# Nanobody design against a TrkA family potassium uptake protein

The target is a TrkA family potassium uptake protein from Actinomycetes.

Target sequence: MRVSIAGAGQVGRSIARELIAGGHEVTLIERDAAAIQTDAVADAAWVRADACELASLEELGLETFDVAIAATGDDKANLVHSLLAKTEFGVPRTVARVNHPDNEWLFDHQWGVDAAVSMPRLMAALVEEAVEGQAGSTENAGW

Starting nanobody, numbered sequentially along the chain: EVQLVESGGGLVQAGGSLRLSCVASGITISGHLLAWYRQPPGNERDWVATIFERILLYADSVKGRFTVSRDNAKNTLYLQMNSLEPEDTATYYCWDLMEEIWGQGTLVTVSS

Folding the sequences together gives this model.
Amino acid sequence: MRVSIAGAGQVGRSIARELIAGGHEVTLIERDAAAIQTDAVADAAWVRADACELASLEELGLETFDVAIAATGDDKANLVHSLLAKTEFGVPRTVARVNHPDNEWLFDHQWGVDAAVSMPRLMAALVEEAVEGQAGSTENAGW
Amino acid sequence: EVQLVESGGGLVQAGGSLRLSCVASGITISGHLLAWYRQPPGNERDWVATIFERILLYADSVKGRFTVSRDNAKNTLYLQMNSLEPEDTATYYCWDLMEEIWGQGTLVTVSS
């Protein structure tokens, strides 16, 4: 698959490395020149652009991607990018990072977000599952 | 002093029309993602319509009946509501994503 990732911070880079390891073609979109460090993900294409600017996304050819991931630290930018990717470029799948759980209500599928991922909520759920599993393993070990 | 002020609500008979206005002050709405929401009596706030640049989105319940638009020169967001039905009765709010602010709302009552 061809995947675009808006935001090349630690989250965006980590997603890029995992997807490249899975055999996907990845383009990282980053507005901040200081955040462009191509050695950090050498196998990704790096593009300096504003992910919320229609003309920049046209120039990038965003319509050619199978998946658009909005992974910036800015929930507003992630929502706007997802809206543009879906409605103006027809990207088949959009995935958005939600940085603040209080903003989850904004990430509606009707606004072009196919999946919204809250990292704090996901982490909390994984911790609860690990604690529950450890407790259950301890109890089962005592049968 | 940033605020959004809705107007144009009122009592209307089923099948009638209303045009809501949302005037912004203290900010320029040009380039902003703007939306209309409504809160029926005793219910949660529901999304109605969104406008961003040339993108216009509508809830299924209002498609073909409502039209969202804006006039950047007047710093105003509009909602034209046609073929009104009693279930359209609600307080209508405008919302600016970029500023994260709501208006105070304007009541629309549709009588059968």
């Amino acid at each position: 698959m061809r995947v675009s990732i808006a935001g090349a911070g630690q989250v965006g880079r980590s997603i890029a490395r995992e997807l490249i390891a899975g055999g996907h073609e990845v383009t990282l979109i980053e507005r901040d020149a200081a955040a462009i460090q191509t050695d950090a993900v050498a196998d990704a294409a790096w593009v300096r652009a504003d992910a919320c600017e229609l003309a920049s996304l046209e120039e990038l050819g965003l319509e050619t991607f199978d998946v658009a991931i909005a992974a910036t630290g800015d929930d507003k930018a992630n929502l706007v990018h997802s809206l543009l990717a879906k409605t103006e470029f027809g990207v088949p799948r959009t995935v958005a990072r939600v940085n603040h759980p209080d903003n989850e209500w904004l990430f509606d599928h009707q606004w072009g977000v196919d999946a919204a991922v809250s990292m704090p909520r996901l982490m909390a759920a994984l911790v609860e599952e690990a604690v529950e599993g450890q407790a259950g393993s301890t109890e089962n070990a005592g049968w | 002093e940033v605020q959004l002020v809705e107007s144009g609500g009122g009592l209307v008979q089923a099948g009638g029309s209303l045009r809501l206005s949302c005037v912004a002050s203290g900010i320029t709405i040009s380039g902003h993602l703007l939306a209309w929401y409504r809160q029926p009596p005793g219910n949660e706030r529901d999304w109605v319509a969104t406008i961003f640049e040339r993108i216009l989105l509508y809830a299924d319940s209002v498609k073909g009946r409502f039209t969202v638009s804006r006039d950047n020169a007047k710093n105003t967001l509009y909602l034209q509501m046609n073929s009104l039905e009693p279930e359209d009765t609600a307080t209508y709010y405008c919302w600016d994503l970029m500023e994260e602010i709501w208006g105070q709302g304007t009541l629309v009552t549709v009588s059968s």

All structures and binding outcomes here are computed predictions, and none comes from an experiment.

## CDR2, CDR3 and the target helix carrying Lys76

Step 1 applies p.Arg54Leu, p.Ile55Ser, p.Leu57Val and p.Glu100Ser to the starting nanobody, and is predicted to be harmful. At the start, binder Ile55 rests against target Leu83, Thr87 and Glu88, and binder Glu100 forms a salt bridge with target Lys76. The variant cannot be placed reliably, perhaps because the serines give up both interactions. The starting design remains the reference, meaning the best design so far, on which each step builds.

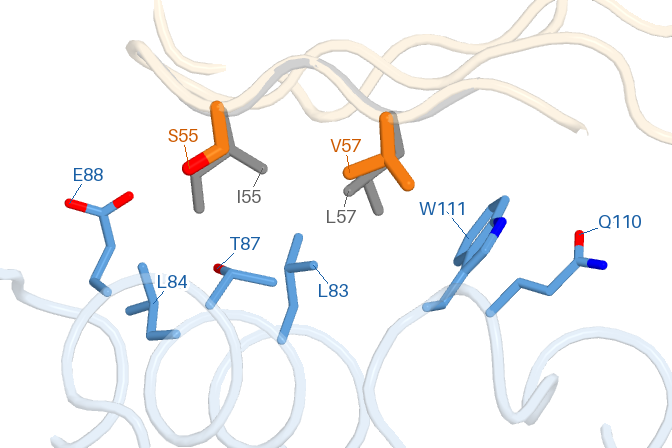
Binder p.Ile55Ser and p.Leu57Val are overlaid on the reference pose near target Leu83, Thr87 and Glu88, with old side chains gray, new ones orange and target residues blue. The close-ups each come from a single predicted structure, whose polar contacts are dashed; some don't hold up in repeat predictions, and the text doesn't count them.

Step 2 combines p.Phe52Tyr, p.Ile55Asn, p.Leu57Phe and p.Leu97Tyr, and is predicted to be very helpful. The pose shifts. In CDR2, Tyr52 keeps the contact with target Val80, trades target Leu83 and Leu84 for Cys52 and Lys76, and hydrogen-bonds to that lysine. Binder Phe57 covers target Val80, Leu83 and Leu84, whereas Leu57 only grazed the surface. Binder Asn55 leaves the isoleucine's contacts to touch target Leu84 and hydrogen-bond to the backbone of target Cys52.

In CDR3, Leu97 lay against target Leu79 and Leu106. Tyr97 meets target Lys76, Asn103 and Leu106, with hydrogen bonds to Asn103 and the Lys76 backbone. Elsewhere, binder Tyr37 gains a hydrogen bond to target Trp111, while target Lys76 loses its bonds to binder Met98 and Glu100. Aromatic packing with polar anchors plausibly outweighs these losses, though no single replacement can take the credit. All four enter the new reference.

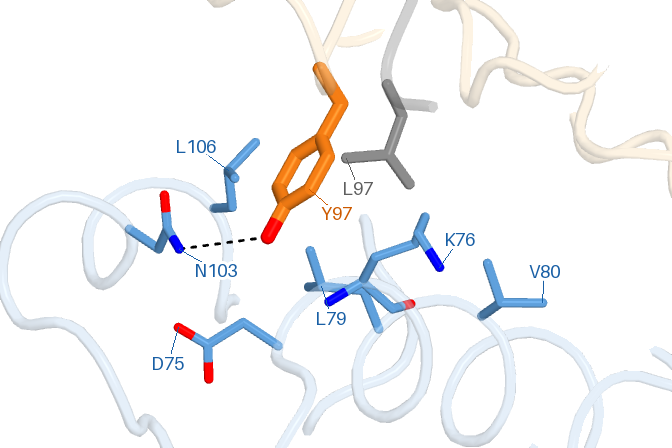
Binder p.Leu97Tyr is shown with target Lys76, Leu79, Asn103 and Leu106.

In step 3, p.Asn55Leu, p.Leu56Ala, p.Trp95Phe and p.Met98Leu are together predicted to be very harmful. No dependable pose emerges, so any explanation rests on the old contacts. Leucine cannot reproduce a side-chain hydrogen bond to target Cys52, and phenylalanine offers less surface than binder Trp95 to target Trp105 and Leu106. The reference stands.

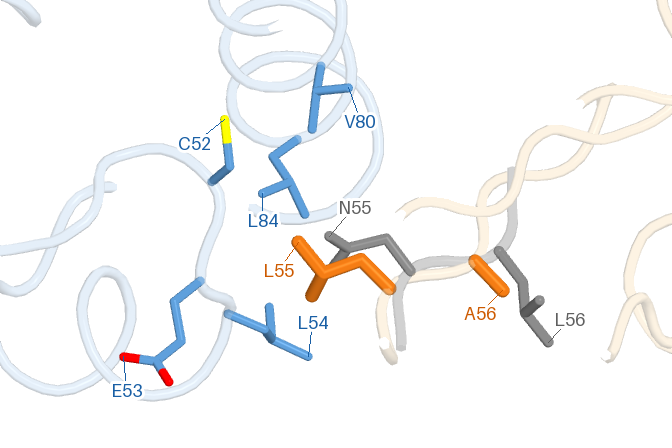
Binder p.Asn55Leu and p.Leu56Ala appear near target Cys52, Leu54 and Leu84.

Step 4 introduces p.Leu33Val, p.Trp95Tyr and p.Tyr97Phe, a set predicted to be strongly harmful. Its placement is uncertain, and it is dropped. In CDR1, Leu33 reaches target Lys76 and Trp111, which a shorter valine may miss. The smaller ring at binder position 95 and the missing hydroxyl at 97 could also contribute.

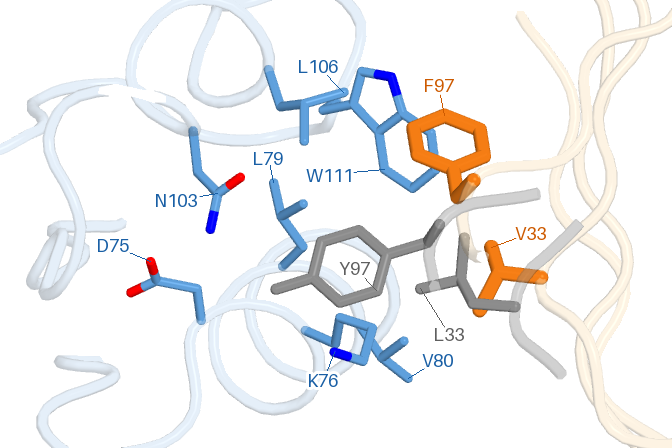
Binder p.Tyr97Phe and p.Leu33Val are drawn with target Lys76, Asn103, Leu106 and Trp111.

## The surroundings of target Trp111 and Val80

Step 5 pairs p.Leu34Met with p.Glu100Asn and is predicted to be helpful. Neither position holds a steady target contact before or after, since Glu100 lost its salt bridge in step 2. Binder Trp95 gains contact with target Trp111, while binder Trp47 loses a backbone hydrogen bond to target Gln110. These contacts do not clearly explain the gain. Both replacements join the reference.

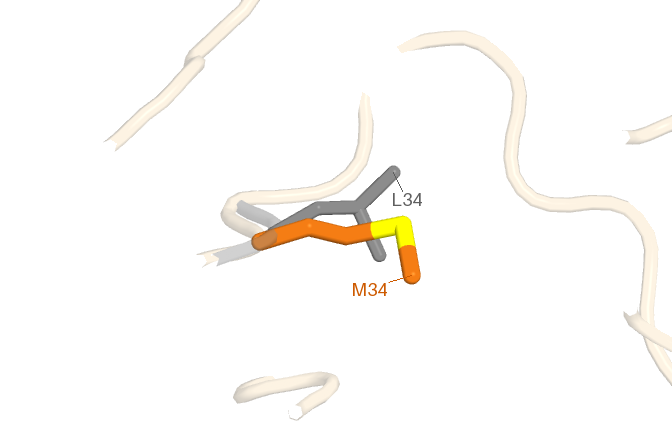
Binder p.Leu34Met is shown with no target residue close enough to draw.

For step 6, the combination of p.Thr50Leu, p.Phe57Glu and p.Tyr97Phe is predicted to be very harmful. It yields no trustworthy pose and is not kept. Glutamate would bring a charge to the hydrophobic patch of target Val80, Leu83 and Leu84, a likely penalty. That cannot be separated from changing binder Thr50 beside target Trp111 or removing the binder's Tyr97 hydroxyl.

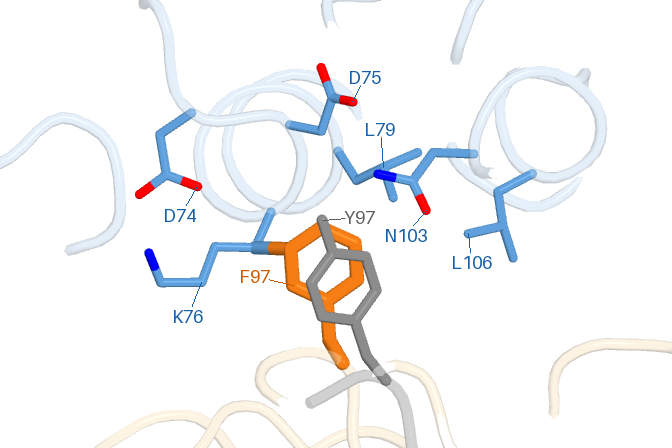
Binder p.Tyr97Phe appears beside target Asp75, Lys76, Asn103 and Leu106.

Step 7 makes p.Leu33Ile, p.Tyr52Arg and p.Phe57Met, and is predicted to be severely harmful. All three original side chains touch target Val80, and the variant's position is unresolved. Losing two rings may undo that packing, and arginine would put a positive charge near target Lys76. The reference is unchanged.

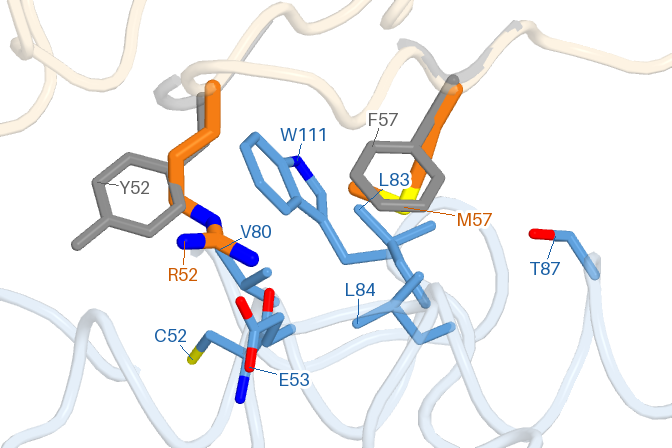
Binder p.Tyr52Arg and p.Phe57Met are overlaid on the reference pose by target Cys52, Val80, Leu83 and Leu84.

## The site between target Lys76 and Asn103

The step 8 replacements, p.Leu33Asp and p.Tyr97Arg, are predicted to be very harmful. Binder Leu33 lies against target Lys76, Val80 and Trp111, and binder Tyr97 bridges target Lys76 and Asn103. With no reliable new pose, a reasonable inference is that these snug sites cannot repay the cost of stripping water from charged groups. Neither replacement is retained.

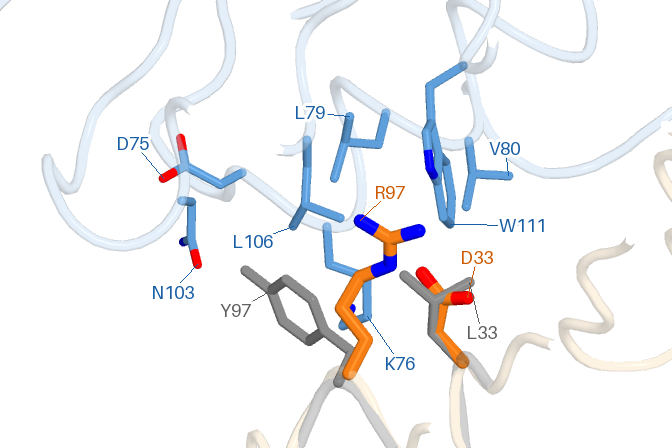
Binder p.Tyr97Arg and p.Leu33Asp are laid onto the reference pose among target Lys76, Val80, Asn103 and Trp111.

Step 9, with p.Arg54Thr, p.Asn55Ile and p.Tyr97Phe, is predicted to be harmful. Binder Phe97 still sits against target Lys76, Asn103 and Leu106, and adds target Asp75 and Leu79, but lacks the tyrosine's hydrogen bonds. Binder Ile55 only brushes target Cys52, whose backbone Asn55 bonded, and position 54 stays without a steady contact. Binder Tyr52 and Phe57 also lose touch with target Cys52 and Val80, respectively. This suggests that nonpolar contact does not substitute for the polar anchors, and the reference holds.

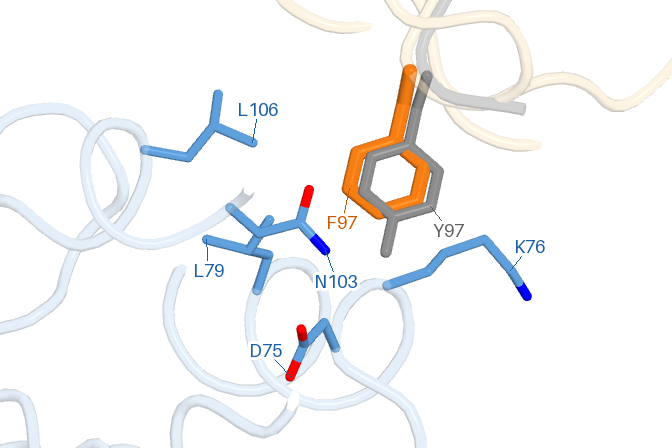
Binder p.Tyr97Phe is shown among target Asp75, Lys76, Leu79, Asn103 and Leu106.

In step 10, p.Thr50Ile, p.Tyr52Gly and p.Tyr97Phe are predicted to be strongly harmful. The variant has no credible placement and is discarded. Glycine removes the ring that covers target Cys52, Lys76 and Val80, which may compound the loss of the hydroxyl at binder position 97.

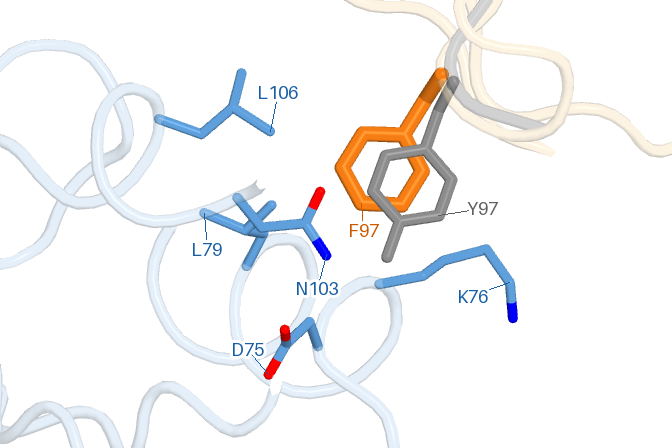
Binder p.Tyr97Phe is overlaid on the reference pose with target Lys76, Asn103 and Leu106.

Step 11 brings p.Tyr52Met, p.Leu56Thr and p.Tyr97Phe, also predicted to be very harmful. The pose is again uncertain, and the reference stays. Binder Leu56 only skims target Glu88, and Phe97 still allowed a pose in step 9, so suspicion falls on the added loss of the ring at binder position 52.

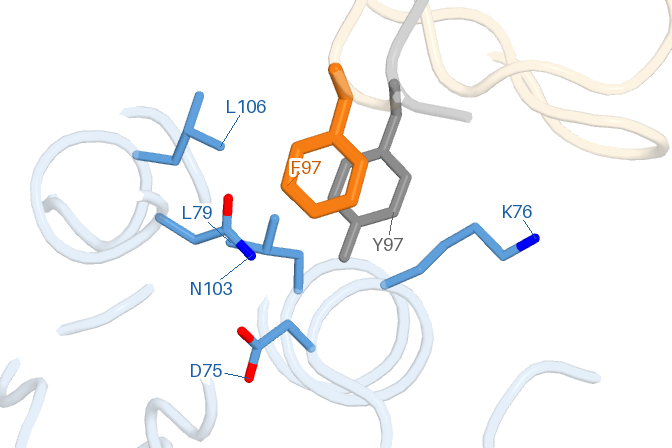
Binder p.Tyr97Phe is drawn near target Lys76, Leu79, Asn103 and Leu106.

## The CDR2 face and the charged rim

Step 12 introduces p.His32Arg, p.Thr50Ile and p.Met98Glu, and is predicted to be helpful. Where binder Met98 simply leaned on target Lys76, Glu98 forms a salt bridge. Binder Ile50 keeps threonine's contact with target Trp111 using a wholly nonpolar side chain, and binder Trp47 gains hydrogen bonds with target Gln110. Neither residue at binder position 32 has a steady contact. The charge pairing is a plausible contributor, though it is not isolated, and the outcome suggests that Ile50 was not the main problem in step 10. All three replacements pass into the reference.

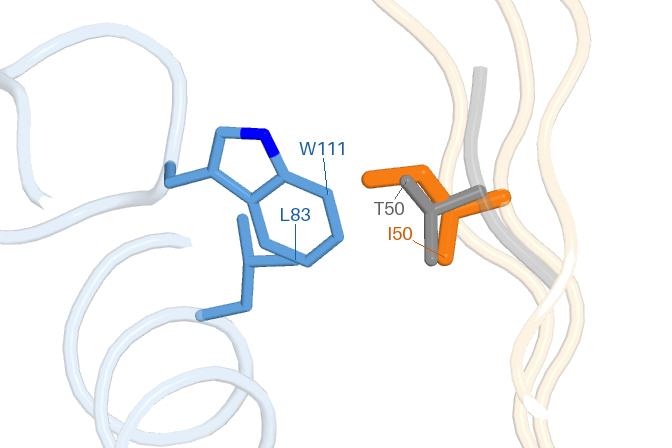
Binder p.Thr50Ile appears next to target Leu83 and Trp111.

In step 13, p.Ile50Thr, p.Tyr52Phe, p.Glu53Arg and p.Phe57Leu are predicted to be harmless, leaving binding about level. Binder Phe52 keeps the tyrosine's packing partners, and Thr50 touches target Leu83 as well as Trp111. Binder Leu57 holds target Leu83 and Leu84 while exchanging Val80 for Glu88. Binder Arg53, at a previously unengaged position, pairs with target Asp50 but approaches the like charge of target Arg31. Binder Lys63 gains a salt bridge to target Glu88, and binder Trp47 loses a hydrogen bond to target Gln110. Gains and losses may cancel, and the reference is retained.

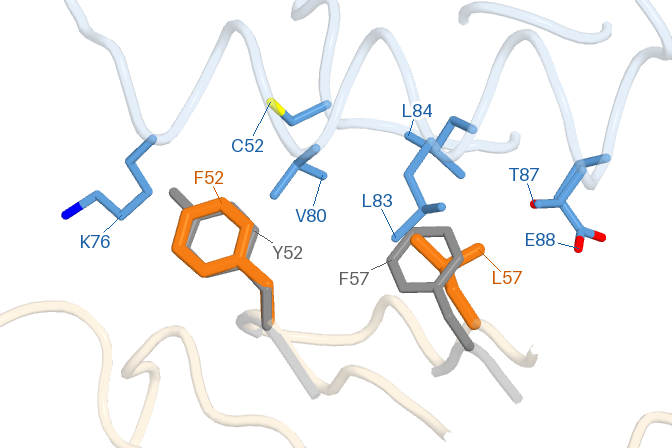
Binder p.Phe57Leu and p.Tyr52Phe are shown with target Cys52, Lys76, Val80, Leu83, Leu84 and Glu88.

Step 14 combines p.Tyr52Asn, p.Asn55Asp, p.Phe57Met and p.Tyr97Asp, and is predicted to be severely harmful. No reliable pose results, and the set is dropped. It removes the rings that cover target Lys76, Val80, Leu83 and Leu106, and small polar or flexible side chains probably cannot fill the same space.

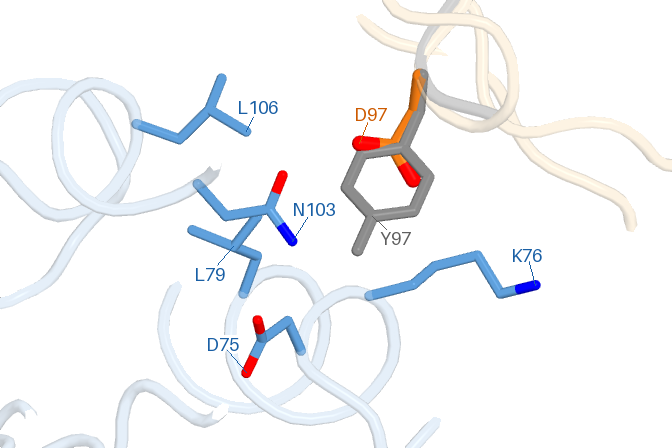
Binder p.Tyr97Asp is laid onto the reference pose near target Asp75, Lys76, Asn103 and Leu106.

With p.Tyr52Arg, p.Phe57Leu and p.Asn100Ser, step 15 is predicted to be very harmful. The variant cannot be positioned with confidence and is not adopted. Binder Asn100 only grazes target Trp105, and Leu57 was tolerated in step 13, albeit with different neighbours. The likeliest cause is therefore arginine displacing the ring beside target Lys76, consistent with step 7.

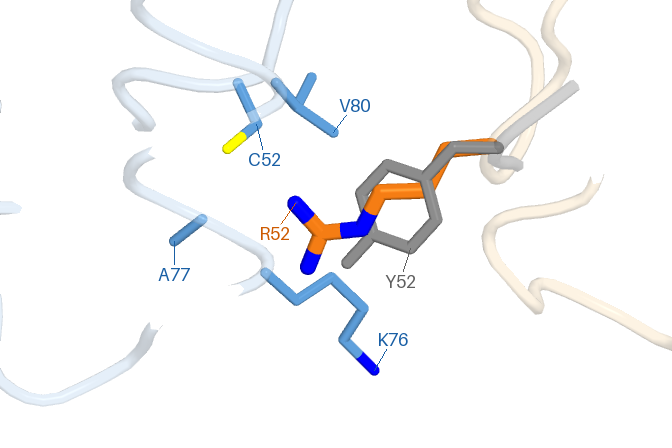
Binder p.Tyr52Arg is drawn with target Cys52, Lys76, Ala77 and Val80.

## The whole interface

The best design is the reference from step 12, which has a confidently modelled interface and is predicted to bind far better than the start. It carries p.His32Arg, p.Leu34Met, p.Thr50Ile, p.Phe52Tyr, p.Ile55Asn, p.Leu57Phe, p.Leu97Tyr, p.Met98Glu and p.Glu100Asn.

Final sequence: EVQLVESGGGLVQAGGSLRLSCVASGITISGRLMAWYRQPPGNERDWVAIIYERNLFYADSVKGRFTVSRDNAKNTLYLQMNSLEPEDTATYYCWDYEENIWGQGTLVTVSS

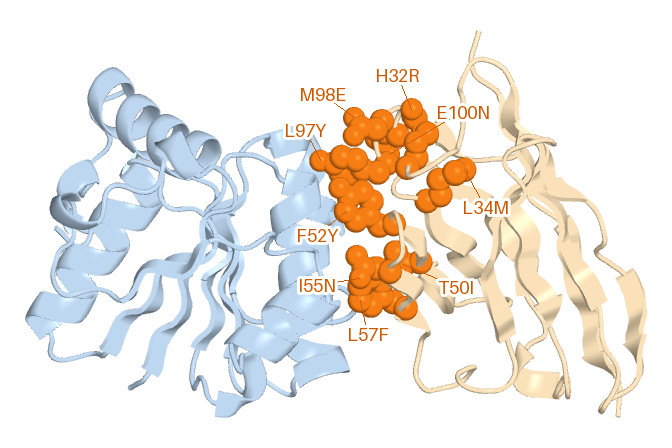
The final complex is shown with the target pale blue, the binder pale orange and side chains that differ from the start as orange spheres.

The predictions favor a hydrophobic, largely aromatic binder face secured by polar anchors. Against target Val80, Leu83 and Leu84, they favor a ring at binder position 52, tyrosine or phenylalanine, and a bulky nonpolar residue at 57, phenylalanine or possibly leucine. Binder Leu33, Tyr37, Trp47, Ile50 and Trp95 surround target Trp111, while binder Trp95 and Trp102 cover target Trp105. Of these, Tyr37, Trp47 and Trp102 are never varied.

The favored anchors are binder Asn55 for the backbone of target Cys52, binder Tyr97 for target Lys76 and Asn103, and binder Glu98 for the charge of that lysine. The predictions disfavor removing the ring at binder position 52 or the hydroxyl at 97, making 55 nonpolar again, and placing charges at 33, 52, 57 or 97. Because every step changes several residues, each of these preferences is an inference from combinations.